# Interface mutations in a minibinder against a bacterial fructosamine kinase

The binder covers a surface of bacterial fructosamine kinase made up of glycine-rich loops and a patch of aromatic side chains. The loops offer exposed backbone for hydrogen bonding, while the aromatic residues offer broad faces for packing. The binder itself is a 65-residue protein with four helices.

Target sequence: MEKALDRLKDILGEPQLVATPLSGGDTTQAFLLVGKNGRYFLKTSPHPDSLALLQTEAEGLHALNTTQTIAIPKVIALERIGAQPFLVLEYIESKKPEPSDFEKLGHNLAALHTAECRNDFGAASDNFIGSLPQSNRKHTHWADFYINERIWPQLQMAVSNKLLGISELPKQERLDKFCADLFKDITPSLLHGDLWGGNFLISNSGTPYLIDPSHYRGHNEVDLAMSRLFGGFGPSFYQAYREIIPTPLAEQEYIDLYQLYYLLVHLNLFGPAYHSQVSAILNRYFR

Starting binder sequence: MTAEEYRERARRGVSDYELKEALRYYGNPDFRPQLTPDLRAYWRVLLEEAEGNERFRLMREQFDR

All structures here are predictions, and every binding outcome is derived from them without experimental measurement.

In the starting model, binder helix 2 lies across target Trp196, Phe230, His266 and Phe270. Helix 3 meets target Phe230, Ala273 and Tyr274, helix 1 reaches Pro272 and Ala273, and helix 4 touches the target loop at Gly24. Each variant mutates the binder and is compared with the baseline, the best design up to that point.

## Glu21 to Tyr

Mutating Glu21 to Tyr gives a variant that underperforms the starting design in silico. The glutamate, in helix 2, rests against target Trp196, Phe230 and His266 and hydrogen-bonds to the histidine. With tyrosine, the calculation finds no reliable placement for the binder, so new contacts cannot be assigned. The bulkier ring may be difficult to accommodate in this version of the interface. Glu21 is retained.

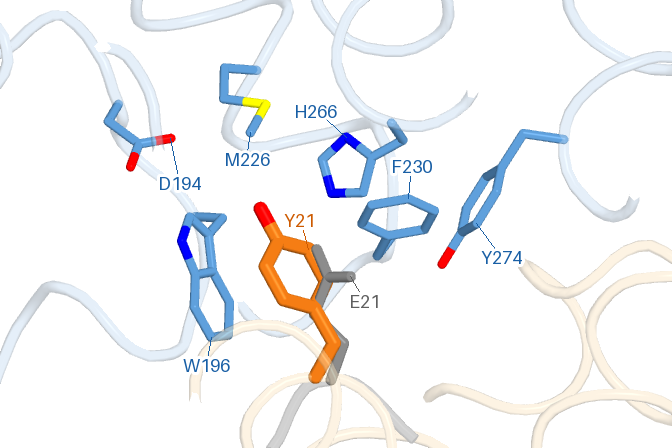
Glu21 to Tyr, with the old side chain in gray, the new one in orange, and target residues including Trp196, Phe230 and His266 in blue. Throughout, dashed lines are the polar contacts of just the one model drawn; the discussion ignores those that don't recur across predictions.

## Gln62 to Glu

The Gln62 to Glu variant is predicted to bind better. Glutamine at this helix 4 position only grazes target Leu22, whereas glutamate settles against it and hydrogen-bonds to both the backbone and the side chain of target Ser23. A carboxylate can accept hydrogen bonds from an amide and a hydroxyl together, which plausibly secures the helix to this loop. Elsewhere, binder Lys20 gains a hydrogen bond to target Ser23, binder Leu58 meets target Pro21, and binder Arg9 leaves target Pro272. This variant becomes the baseline.

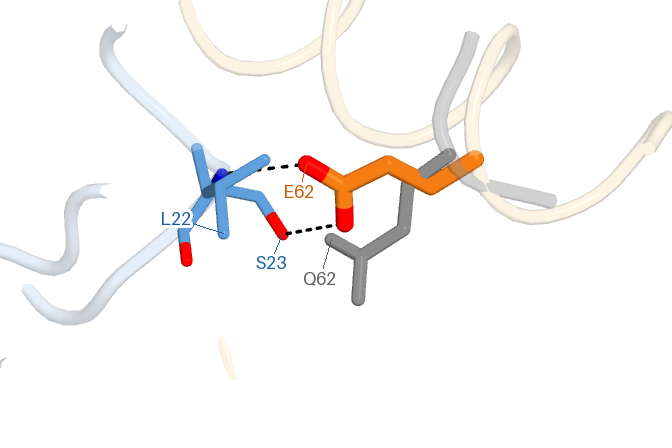
Gln62 to Glu beside target Leu22 and Ser23.

## Arg9 to Gly

Arg9 to Gly is strongly disfavored by the calculation. In the current baseline, this helix 1 arginine lies against target Phe270 and hydrogen-bonds to its backbone. The glycine variant has no well-defined bound arrangement. Glycine removes the side chain and also tends to destabilize helices, so lost contacts and a looser fold could both contribute. The mutation is discarded.

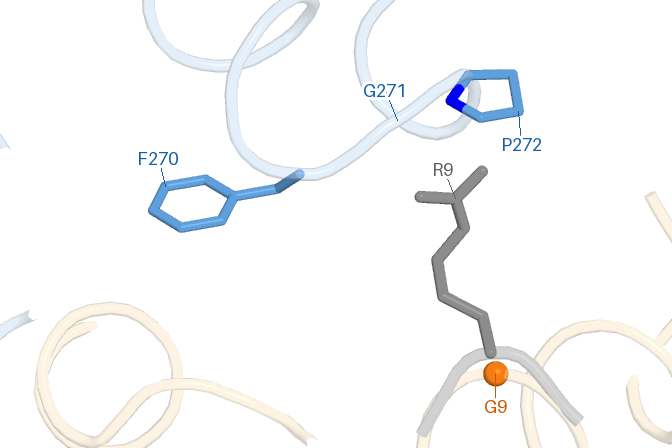
Arg9 to Gly near target Phe270, Gly271 and Pro272.

## Tyr25 to Phe

With Tyr25 to Phe, the design ranks lower. Both rings, projecting from helix 2, contact target Trp196, Phe230 and Gly231, but only tyrosine hydrogen-bonds to the backbone of target Gly197 and Gly231. Because the packing partners are unchanged, the comparison suggests that the hydroxyl is valuable in its own right, tying the ring to exposed loop backbone. Tyr25 stays.

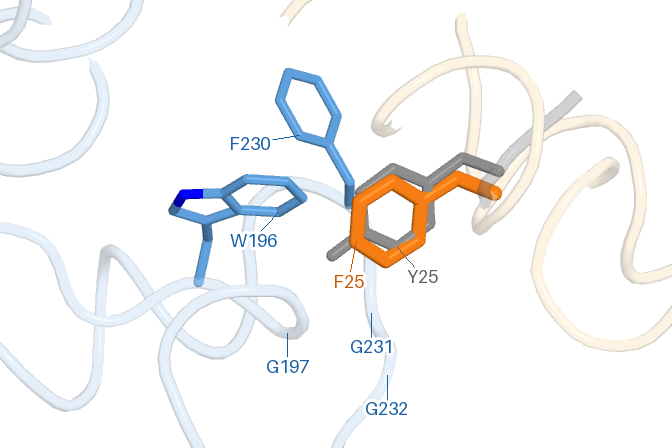
Tyr25 to Phe among target Trp196, Gly197, Phe230 and Gly231.

## Tyr42 to Glu

Tyr42 to Glu is expected to reduce affinity substantially. The tyrosine in helix 3 covers target Ala273 and Tyr274, and once it is replaced the binder cannot be positioned with confidence. A likely explanation is that a short, charged side chain substitutes poorly for a ring on this largely nonpolar surface. The baseline is unchanged.

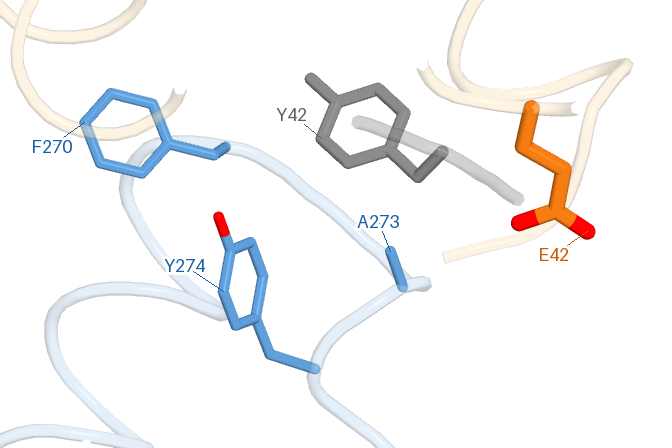
Tyr42 to Glu, with the variant laid onto the earlier design's pose, near target Phe270, Ala273 and Tyr274.

## Glu18 to Tyr

The Glu18 to Tyr variant ranks far lower than the baseline. Glu18, in helix 2, sits against target Phe270 and forms a hydrogen bond with target Tyr274. The variant yields no dependable model of the complex. Although the surroundings are aromatic, the site may require a compact hydrogen-bond acceptor and leave little room for another ring. Glu18 is kept.

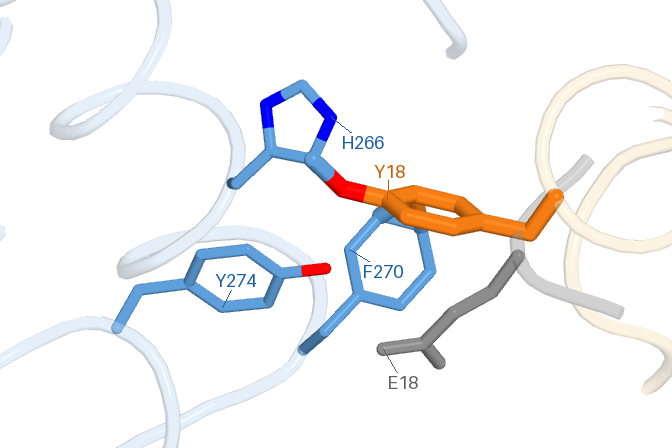
Glu18 to Tyr with target His266, Phe270 and Tyr274.

## Arg55 to Thr

Arg55 to Thr leaves the ranking essentially unchanged. The helix 4 arginine makes only glancing contact with target Ser23 and Gly24, while threonine rests against Ser23. Exchanging a long cation for a small neutral residue with so little effect suggests that this position contributes modestly. The baseline keeps Arg55.

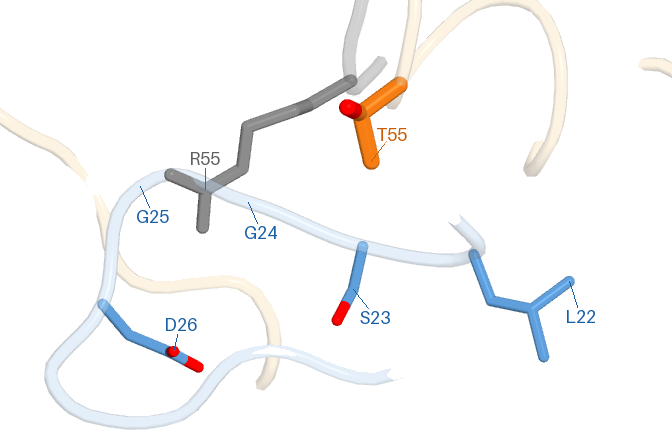
Arg55 to Thr alongside the target loop from Leu22 to Asp26.

## Lys20 to Arg

The variant carrying Lys20 to Arg is predicted to bind worse. From helix 2, lysine both hydrogen-bonds to target Ser23 and lies closely against it. Arginine preserves the hydrogen bond but loses the packing. The charge is the same, so the difference may reflect a poorer fit of the broad guanidinium group beside the loop. Lys20 remains.

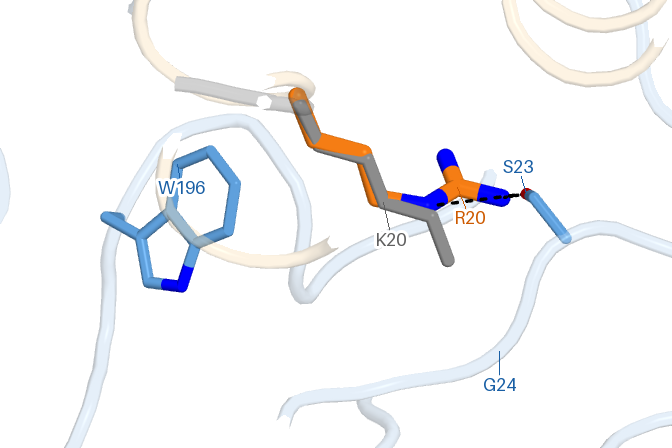
Lys20 to Arg near target Ser23, Gly24 and Trp196.

## Asp16 to Ser

Asp16 to Ser outperforms the baseline in silico. Near the beginning of helix 2, the baseline aspartate contacts target Gly24 and hydrogen-bonds to its backbone. Serine instead lies against target Gly25 and Asp26, and its own backbone hydrogen-bonds to Asp26. Neighboring binder Ser15 gains a hydrogen bond to target Asp26 and contact with target Phe270, while binder Leu58 reaches target Leu22.

Removing a negative charge near target Asp26 may relieve repulsion and let this segment sit closer to the loop. Ser16 joins Glu62 in the new baseline.

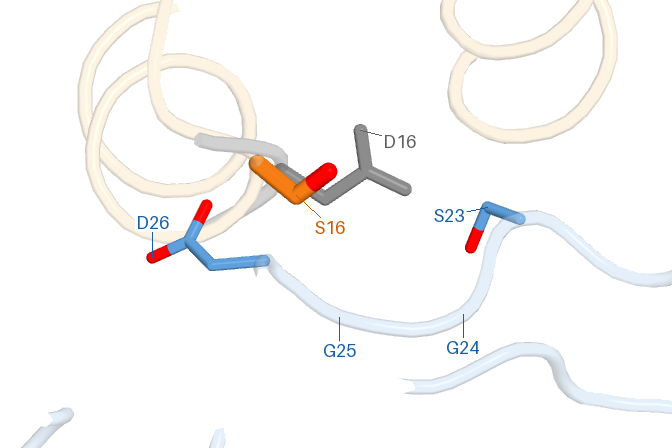
Asp16 to Ser beside target Ser23, Gly24, Gly25 and Asp26.

## Tyr17 to Arg

Tyr17 to Arg is expected to enhance affinity. The helix 2 tyrosine hydrogen-bonds to target Asp194 and Trp196 and leans on Trp196 and Phe270. Arginine maintains the packing against these rings and replaces the hydrogen bonds with a salt bridge to Asp194. Its long side chain appears well suited to a site where aromatic surfaces lead to an acidic group. Arg17 is carried forward with Ser16 and Glu62.

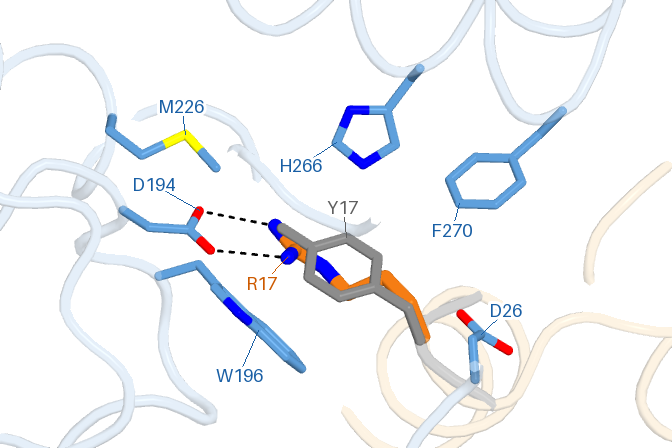
Tyr17 to Arg among target Asp194, Trp196 and Phe270.

## Arg17 to Glu

The calculation heavily disfavors Arg17 to Glu. Whereas arginine pairs with target Asp194 and contacts Trp196 and Phe270, glutamate leaves the binder without a trustworthy docked position. The charge reversal would bring a carboxylate toward Asp194, and repulsion is a probable cause. Tyrosine and arginine can each donate a hydrogen bond to that aspartate, which ionized glutamate cannot. Arg17 is retained.

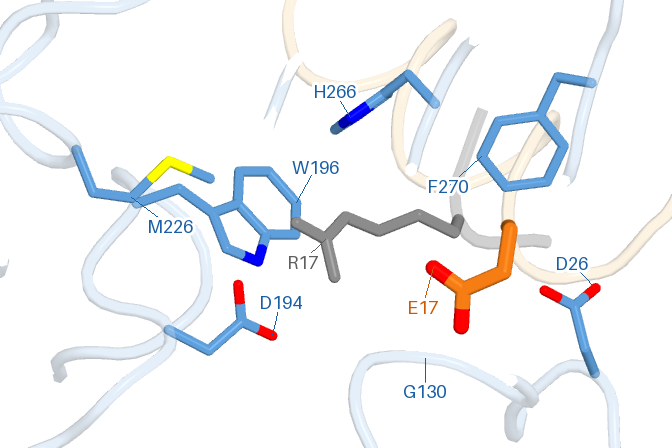
Arg17 to Glu, with the variant laid onto the earlier design's pose, near target Asp194, Trp196 and Phe270.

## Glu21 to Tyr in the presence of Ser16, Arg17 and Glu62

On this baseline, Glu21 to Tyr ranks about the same as its parent. Tyrosine reproduces the glutamate's packing with target Trp196 and His266 and its hydrogen bond to His266, and it adds contact with Phe230. Binder Lys20 now touches target Trp196, and binder Pro33 meets target Leu229 and Phe230. However, binder Tyr25 loses its packing with target Trp196 and Phe230 and its hydrogen bond to the Gly197 backbone.

The gains and losses may cancel, as though the two tyrosines compete for one surface. The same mutation underperforms in the starting design, so its effect appears to depend on the surrounding sequence. Glu21 stays in the baseline.

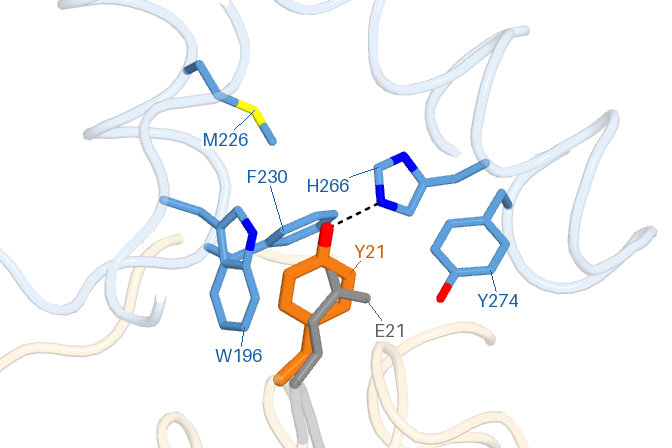
Glu21 to Tyr with target Trp196, Phe230 and His266.

## Arg65 to Ile

Changing Arg65 to Ile produces a variant that ranks lower. The arginine, in the loop at the binder's C terminus, hydrogen-bonds to target Tyr91, whereas isoleucine makes no persistent contact with the target. Reach and a polar tip therefore seem useful even at this peripheral position. The mutation is not adopted.

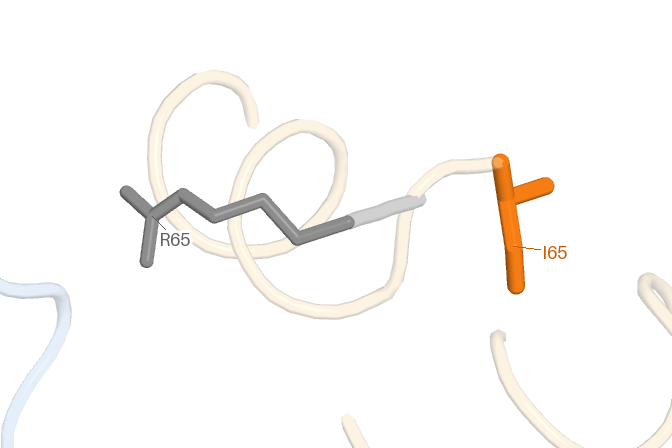
Arg65 to Ile, with the old binder laid onto the new pose and no target residue close enough to be drawn.

## Leu58 to Val

Leu58 to Val is predicted to bind about as well as the baseline. Leucine in helix 4 spans target Pro21, Leu22 and Ser23, while the shorter valine reaches only Leu22. Binder Glu21 meanwhile gains contact with target Phe230. That gain may compensate, or leucine's wider coverage may simply matter little. Leu58 is kept.

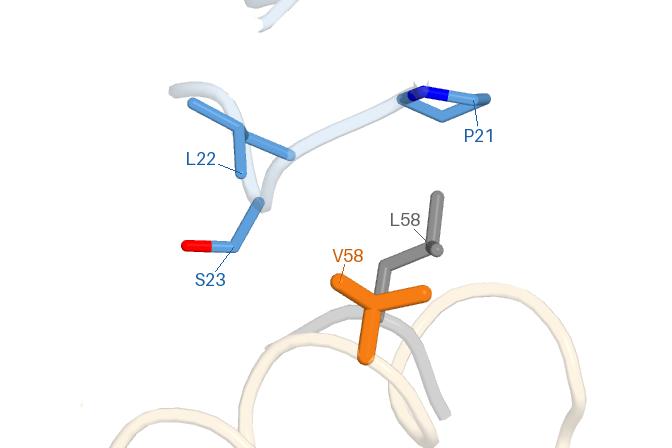
Leu58 to Val next to target Pro21, Leu22 and Ser23.

## Tyr25 to Ile

Tyr25 to Ile underperforms in silico by a wide margin. Isoleucine retains contact with target Phe230 but loses the tyrosine's packing with Trp196 and Gly231 and its hydrogen bonds to the Gly197 and Gly231 backbone. The binder shifts on the target, with binder Arg24 no longer resting against target Gly197, nor binder Glu62 against target Ser23. Taken with the smaller penalty for phenylalanine, this suggests that both the ring and the hydroxyl help anchor helix 2. Tyr25 is retained.

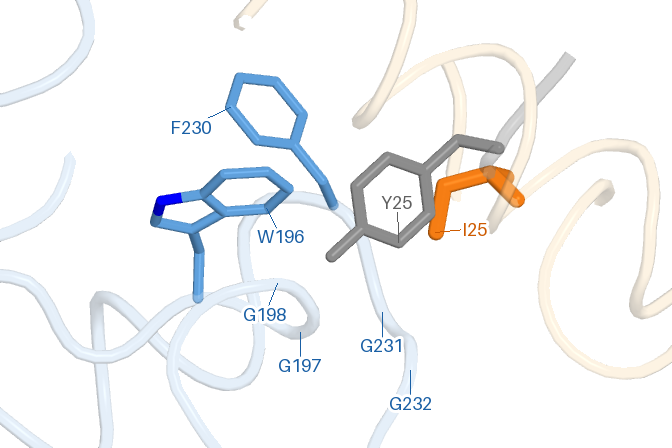
Tyr25 to Ile among target Trp196, Gly197, Phe230 and Gly231.

## Asp16 to Ser, Tyr17 to Arg and Gln62 to Glu combined

The best design overall carries Asp16 to Ser, Tyr17 to Arg and Gln62 to Glu. It ranks far higher than the starting design, and its interface is predicted with confidence.

Final binder sequence: MTAEEYRERARRGVSSRELKEALRYYGNPDFRPQLTPDLRAYWRVLLEEAEGNERFRLMREEFDR

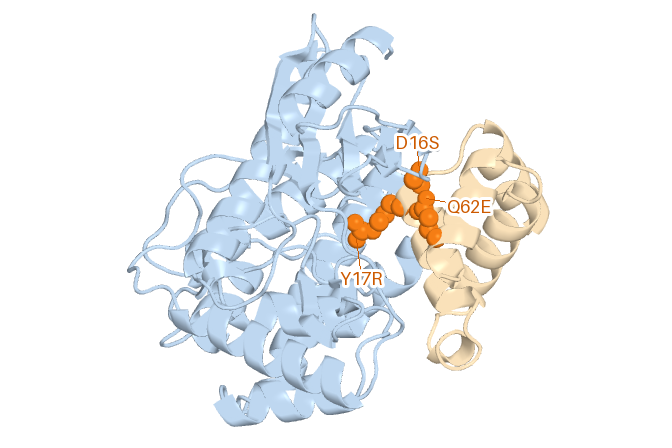
The whole final complex, with the target in pale blue, the binder in pale orange, and the side chains that differ from the start as orange spheres.

The predictions favor a binder that covers the target's aromatic patch while supplying polar partners to the groups around it. Helix 2 carries much of this interface. Its preferred residues are a long cation at position 17 for target Asp194, glutamate at 18 for target Tyr274, and tyrosine at 25, whose ring meets target Trp196 and Phe230 while its hydroxyl reaches glycine backbone. Binder Tyr42 extends the packing over target Ala273 and Tyr274. Binder Arg9 is strongly preferred to glycine, although it is not among the final model's contacts.

Along the target loop from Pro21 to Asp26, the calculation favors small, neutral serine at binder position 16, lysine over arginine at 20, and a carboxylate at 62. At the rim, it prefers arginine at 65, within reach of target Tyr91. Binder positions 55 and 58 tolerate the smaller residues tried, and tyrosine at 21 is at best neutral. The predictions argue against acidic side chains at binder positions 16, 17 and 42, a bulky ring at 18, and loss of either the hydroxyl or the ring at 25.